# Editing a minibinder against a DUF559 domain-containing protein

Target, from Parviterribacteraceae bacterium J379 (possibly one domain of the protein): MPAGAGIARLRQYTRRYAHLPMGRTKSDAEALGLAVLDGVGIRIPSVNIKVAGEEADYVWHDARWIVEIDSRRWHHPAEDARKTAVWEHAGWTVRRVLSDDVYDRPHRLLAAIPPHLHQ

Starting binder, 73 residues: MSKKEKREKYRRFLAIILFIAIENAKKMGLDELRKKVIELRDEGLKALDTAEDPEAVTKKIIEEYEKLLDEFA

Modelled complex:
Amino acid sequence: MPAGAGIARLRQYTRRYAHLPMGRTKSDAEALGLAVLDGVGIRIPSVNIKVAGEEADYVWHDARWIVEIDSRRWHHPAEDARKTAVWEHAGWTVRRVLSDDVYDRPHRLLAAIPPHLHQ
Amino acid sequence: MSKKEKREKYRRFLAIILFIAIENAKKMGLDELRKKVIELRDEGLKALDTAEDPEAVTKKIIEEYEKLLDEFA
């Protein structure tokens, strides 16, 4: 028999996110990404904070881990590579996820987070 | 908003909401519920491809999801 508390939690998650923004802007994708992580039980990151002088989208300090939500339209490869090099030199792991993937293939976001957070 | 745009908007909404449910059912070991939610998602996404009223289709699918949860409560 399924646990009643687990079913109640499933119901609460879907109702909580009924108001998600479905635009394709970077800020909408960032908000949707947080809702996905929270909804599947992943500890949500610090957001939009500086690490080694560069602003990062998602930060898990204890894991020294950054996930960047990249816009396809505003993707700047040289600037992205520069920022990644700054963070990696400071000892951080950096992963990048396209904003379209948050909408269309959210499992790619889950694949990009610190591996130990999956439990 | 065009009918095509409405279908895509509600398709994405439905896909994400049920993705969260499917992942949580997996984590809880509720394999039968997970399978049924996958089937419901596939049904809803297909219905949205030709929906005259995508919002109404989405609402119906969410209502069916709620009924599934009641069955497994």

The site is largely helical. Binder helix 1 lies across a hydrophobic surface that includes target Leu32, Val36, Pro106 and Leu110, and reaches a loop at target Met22. Binder helix 3 meets target Ile7, Leu10 and Thr14, and forms salt bridges with target Arg11 and Arg15.

All structures and outcomes here are computed, and no binding measurement is involved. Each mutant is made from the baseline, the best design so far, and compared with it.

## Lysine in place of Ile16, leucine in place of Asn24

With these edits, the binder's predicted association with the target deteriorates. Binder Ile16 sits among target Leu32, Val36, Tyr103 and Pro106, while binder Asn24 touches target Leu10 and hydrogen-bonds to the backbone of target Gly39. The mutant cannot be placed reliably. Burying a charge and losing a hydrogen bond are both plausible costs, but cannot be separated here.

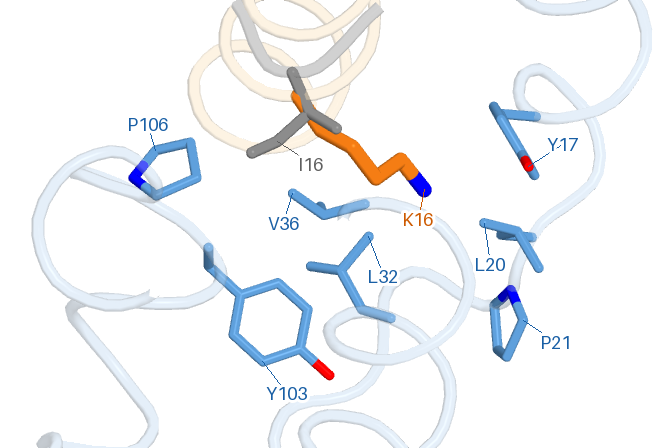
Lysine (orange) in place of Ile16 (gray), with target residues including Leu32, Val36, Tyr103 and Pro106 in blue. Only one of the repeated predictions is pictured each time, with dashes for its possible hydrogen bonds; a bond that most other predictions lack is treated as absent in the text.

## Tyrosine in place of Leu69

The binder with tyrosine at 69 is a weaker predicted hit than the baseline. The leucine, on helix 3, fits against target Ile7, Leu10 and Arg11. No dependable bound arrangement emerges with tyrosine, suggesting that this spot has little room for a larger, rigid ring.

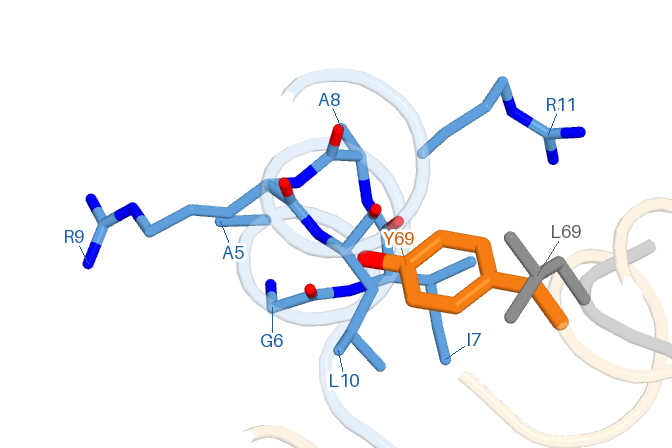
Tyrosine in place of Leu69, overlaid on the earlier design's pose, with target Ile7, Leu10 and Arg11.

## Leucine in place of both Phe19 and Ala21

With these helix 1 edits, the mutant likely ranks alongside the baseline in predicted binding. Binder Leu19 keeps the ring's contacts with target Pro106, His107 and Leu110. Binder Leu21 rests on target Leu10 and Thr14, where alanine only grazes the former. Contacts elsewhere are both gained and lost, and neither edit is kept.

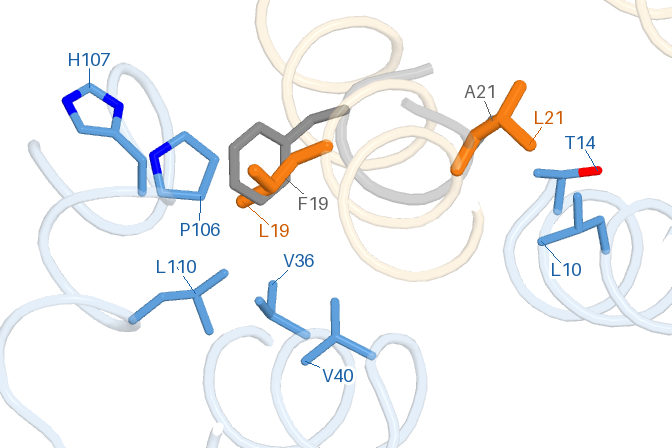
Leucine in place of Phe19 and Ala21, with target Leu10, Thr14, Pro106, His107 and Leu110.

## Phenylalanine in place of Tyr65

With phenylalanine at 65, the modelled association seems to hold. Either ring reaches from helix 3 to target Thr14, so the hydroxyl appears dispensable. The baseline retains tyrosine.

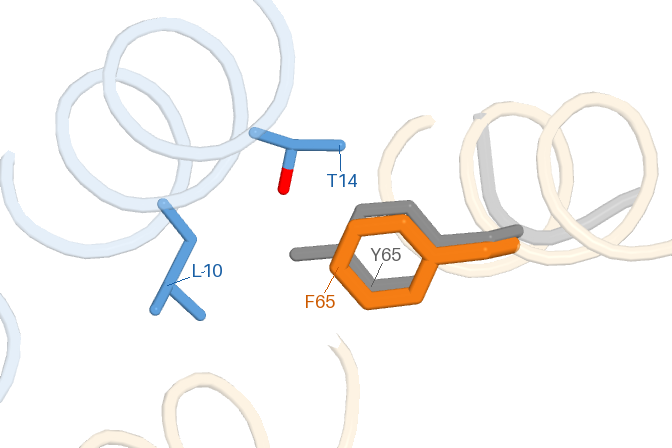
Phenylalanine in place of Tyr65, with target Leu10 and Thr14.

## Tyrosine in place of Phe72

The Tyr72 mutant is predicted to be a hit comparable to the baseline. Near the binder's C-terminus, phenylalanine only brushes target Ile7, and tyrosine makes fuller contact. That brings no evident benefit, and the edit is not carried forward.

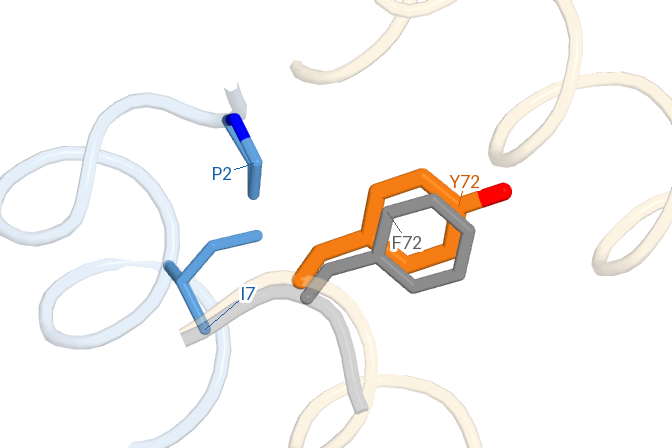
Tyrosine in place of Phe72, with target Pro2 and Ile7.

## Aspartate in place of Glu66

With aspartate at 66, the binder is expected to rank level with the baseline. Glutamate on helix 3 pairs with target Arg11 and Arg15. The shorter acid keeps only the Arg11 salt bridge and adds a backbone hydrogen bond with that residue, while binder Tyr65 leaves target Thr14. The bridge to target Arg15 thus seems inessential. Glutamate stays.

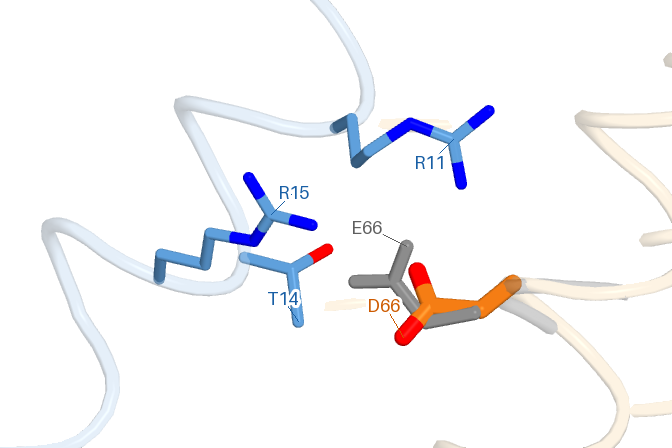
Aspartate in place of Glu66, with target Arg11, Thr14 and Arg15.

## Asparagine in place of Phe13

With asparagine at 13, the predicted association improves. Phenylalanine on helix 1 lies against target Ala18 and Met22, whereas asparagine only skims target Leu20 and Met22. Reduced contact does not explain the gain, though a small polar group may suit the loop's edge better than a bulky ring. Asn13 enters the baseline.

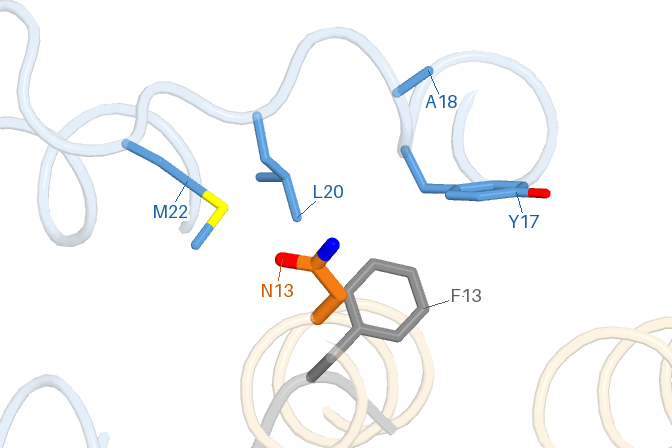
Asparagine in place of Phe13, with target Tyr17, Ala18, Leu20 and Met22.

## Glutamine in place of Lys9

The binder with glutamine at 9 is computed to be about as strong a hit as the baseline. Lysine, early in helix 1, scarcely reaches target Met22. Glutamine settles against it, and binder Ile20 picks up target Tyr17. The extra packing makes no clear difference, so the baseline is unchanged.

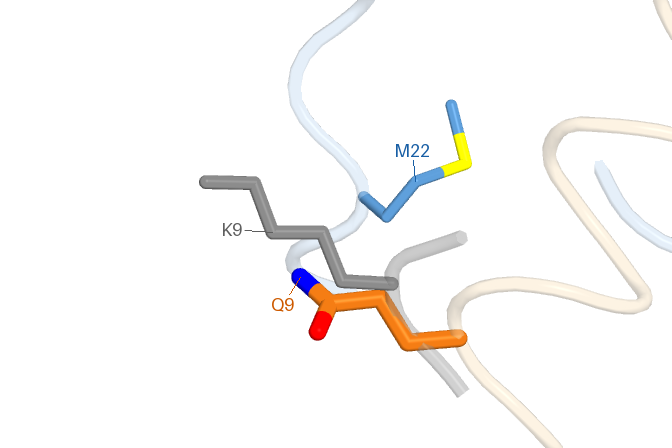
Glutamine in place of Lys9, with target Met22.

## Leucine in place of Ile20, serine in place of Leu69

With these edits, the mutant ranks far below the baseline in predicted binding and has no well-defined position on the target. In the baseline, binder Ile20 contacts target Val36 and Gly39, and binder Leu69 covers target Ile7, Leu10 and Arg11. Small, polar serine would probably leave that second patch uncovered, although this mutant isolates neither edit.

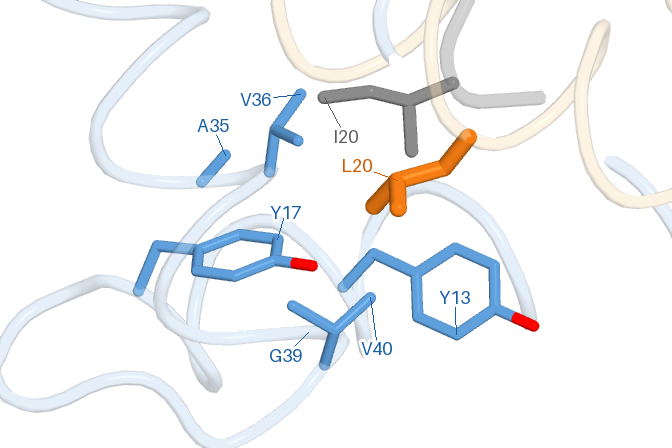
Leucine in place of Ile20, with target Tyr13, Tyr17, Val36 and Gly39.

## Threonine in place of Ala15, leucine in place of Ile20

With this pair on helix 1, the modelled association improves greatly. Binder Ala15 has no steady partner, but threonine reaches target Pro106. Binder Leu20 keeps target Gly39 and trades target Val36 for Tyr17. Elsewhere, binder Arg12 gains a salt bridge with target Asp100, and binder Ile62 loses target Thr14.

The pair may seat the helix better, though neither edit can take the credit alone. Both are carried forward. Since Leu20 is accommodated here, serine becomes the likelier cause of the preceding mutant's drop.

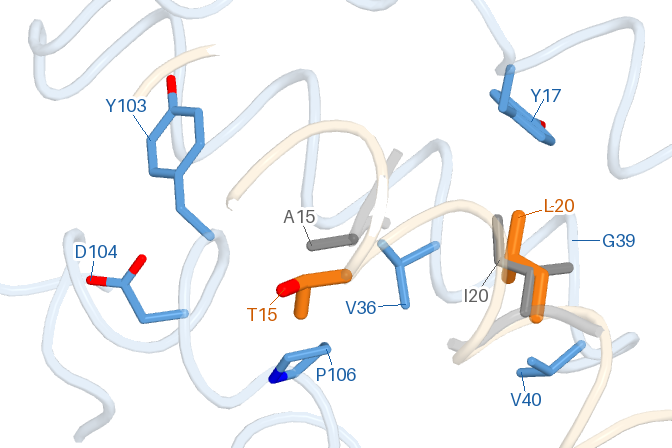
Threonine in place of Ala15 and leucine in place of Ile20, with target Tyr17, Val36, Gly39 and Pro106.

## Asparagine in place of Ala21

The Asn21 mutant is a far weaker predicted hit than the baseline. Alanine hardly meets target Leu10, while asparagine presses against it and hydrogen-bonds to target Thr14. Binder Asn24, however, loses its own contact with that leucine. Because leucine at binder position 21 is tolerated in an earlier paired edit, the cost may come from burying a polar amide more than from size.

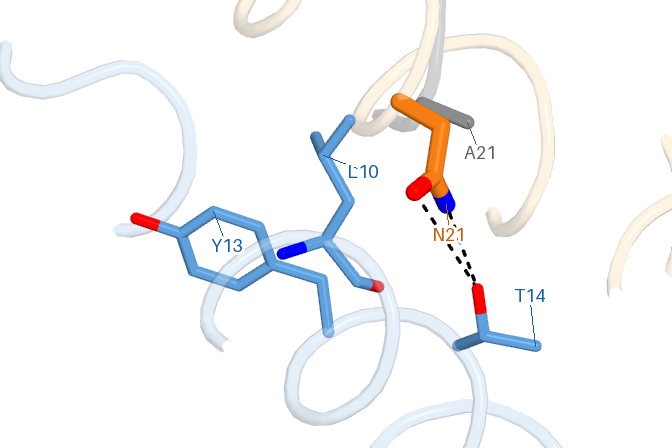
Asparagine in place of Ala21, with target Leu10, Tyr13 and Thr14.

## Lysine in place of Met28

With lysine at 28, the binder is expected to rank far below the baseline. Methionine, at the end of helix 1, lies over target Gly6 and Leu10, and the mutant yields no trustworthy complex. A charged tip probably suits this nonpolar patch poorly, and nearby target Arg9 may repel it.

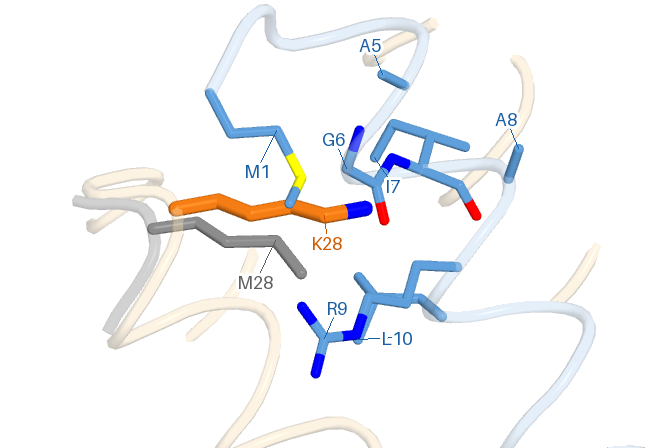
Lysine in place of Met28, overlaid on the earlier design's pose, with target Gly6, Arg9 and Leu10.

## Glutamine in place of Lys9, alongside Thr15 and Leu20

With glutamine at 9 on this baseline, the computed association improves. Lysine rests on target Met22. Glutamine contacts both target Pro21 and Met22, and hydrogen-bonds to the backbone of target Leu20 and Met22. Binder Asn13 and Ala21 gain target Ala18 and Leu10 respectively, while binder Ile16 and Met28 lose target Tyr103 and Leu10.

The same edit is neutral before Thr15 and Leu20 arrive, so that pair may position the amide to meet the loop's backbone. Gln9 joins the baseline.

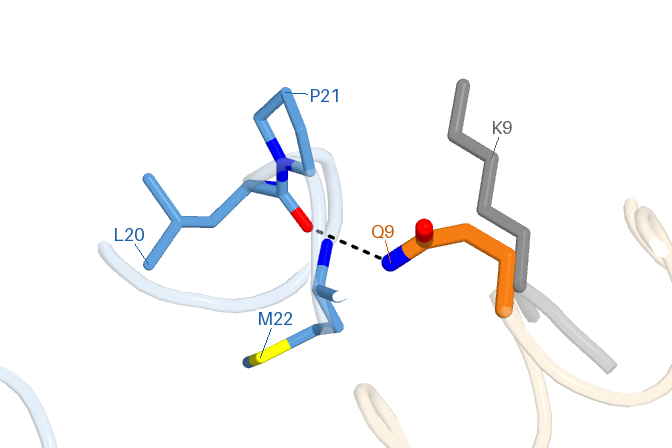
Glutamine in place of Lys9, with target Leu20, Pro21 and Met22.

## Phenylalanine in place of Met28

The binder with phenylalanine at 28 is modelled as a weaker hit than the baseline. Methionine now touches only target Gly6, and the ring adds target Met1, Arg9 and Leu10. Farther along the helix, binder Gln9 loses its hydrogen bond to target Leu20 and its packing with Met22, and binder Asn13 leaves target Ala18. The ring may gain local contact by tilting the helix away from the loop.

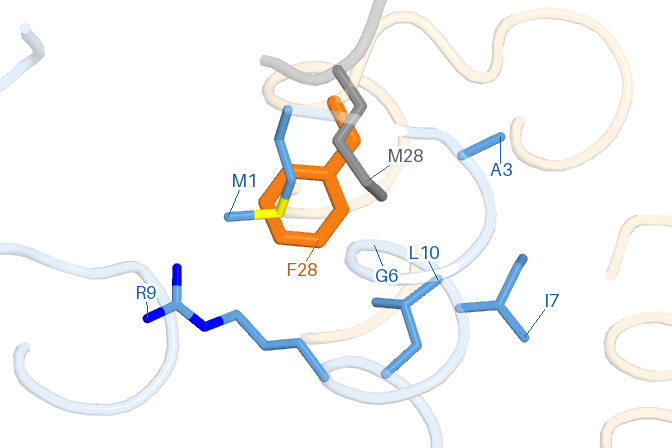
Phenylalanine in place of Met28, with target Met1, Gly6, Arg9 and Leu10.

## Aspartate in place of Tyr65

With aspartate at 65, predicted binding falls far below the baseline's, and the binder's placement becomes uncertain. The tyrosine makes only glancing contact with target Leu10 and Thr14, which hardly accounts for the drop. Since phenylalanine is tolerated, the ring may support the binder's own helix packing, or a charge may be costly in this environment.

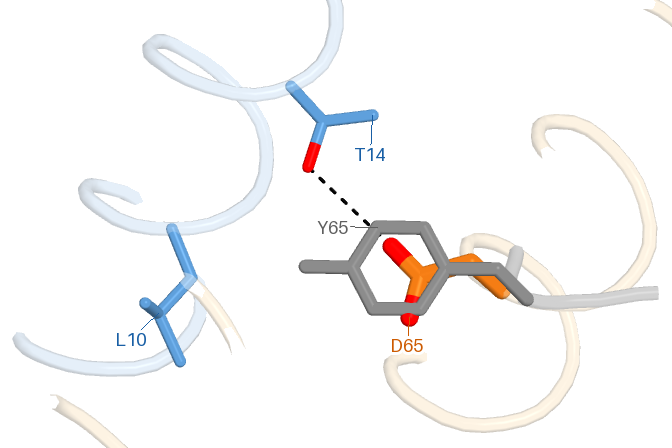
Aspartate in place of Tyr65, with target Leu10 and Thr14.

## Tyrosine in place of Lys27

With tyrosine at 27, the predicted association deteriorates sharply. Lysine hydrogen-bonds to the backbone of target Val40, whereas tyrosine bonds to and leans on the target's terminal Gln119. Binder Arg12 comes close to the like charge of target Arg24, and binder Gln9 loses its bond to target Leu20. Despite some new packing, helix 1 appears to sit less favorably without the lysine anchor.

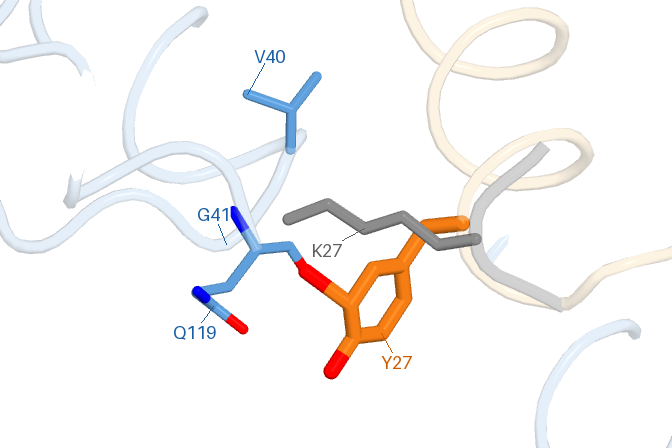
Tyrosine in place of Lys27, with target Val40, Gly41 and Gln119.

## Valine in place of Leu33

The Val33 mutant is a weaker predicted hit than the baseline. From helix 2, leucine just grazes target Ile7, and valine grazes target Ile7 and Leu10. Although packing grows elsewhere, binder Gln9 and Asn13 both lose hydrogen bonds to the backbone of target Leu20. The effect is probably indirect, with the shorter, beta-branched residue altering how the helices fit together.

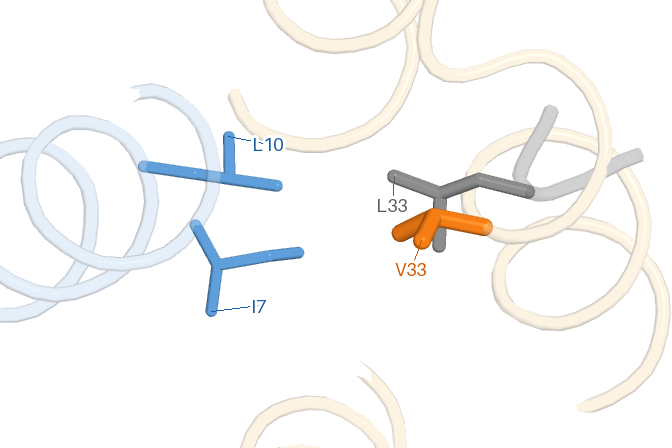
Valine in place of Leu33, with target Ile7 and Leu10.

## The design with Gln9, Asn13, Thr15 and Leu20

The best design overall carries these four edits, has a confidently modelled interface and ranks far above the start in predicted binding.

Its sequence: MSKKEKREQYRRNLTIILFLAIENAKKMGLDELRKKVIELRDEGLKALDTAEDPEAVTKKIIEEYEKLLDEFA

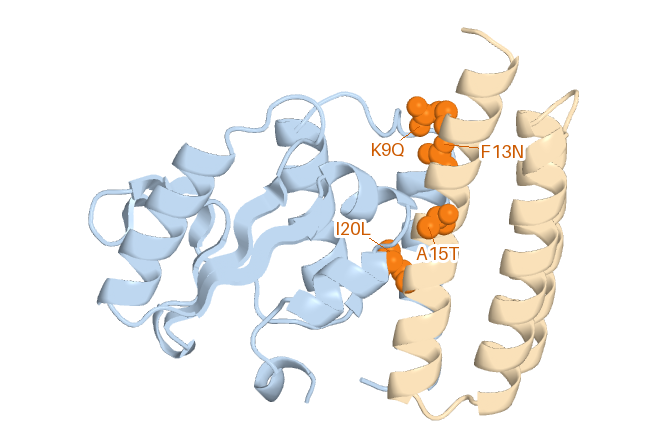
The whole final complex, with the target pale blue, the binder pale orange and side chains that differ from the start as orange spheres.

## What this target wants from a binder

The predictions favor a helix 1 with a largely hydrophobic middle. Binder Thr15, Ile16 and Phe19 gather around target Pro106, and binder Ile17 and Leu20 meet target Tyr17. Thr15 and Leu20 are supported only as a pair, and leucine at 19 appears acceptable.

At the target loop from Leu20 to Met22, they favor neutral amides at binder positions 9 and 13 that can bond to backbone. Binder Asn24 and Lys27 likewise hold the backbone of target Gly39 and Val40. Complementary charges flank the site: binder Arg12 pairs with target Asp100 and Asp104, and binder Glu66 and Asp70 with target Arg11.

Around target Gly6 to Thr14, the predictions favor a binder with methionine at 28, leucine at 33 and 69, a nonpolar residue at 21 and an aromatic ring at 65. They disfavor charge at 28 or 65, and possibly at 16, as well as rings at 27, 28 or 69. Added local contact is a poor guide when it comes with lost hydrogen bonds to the target's loop.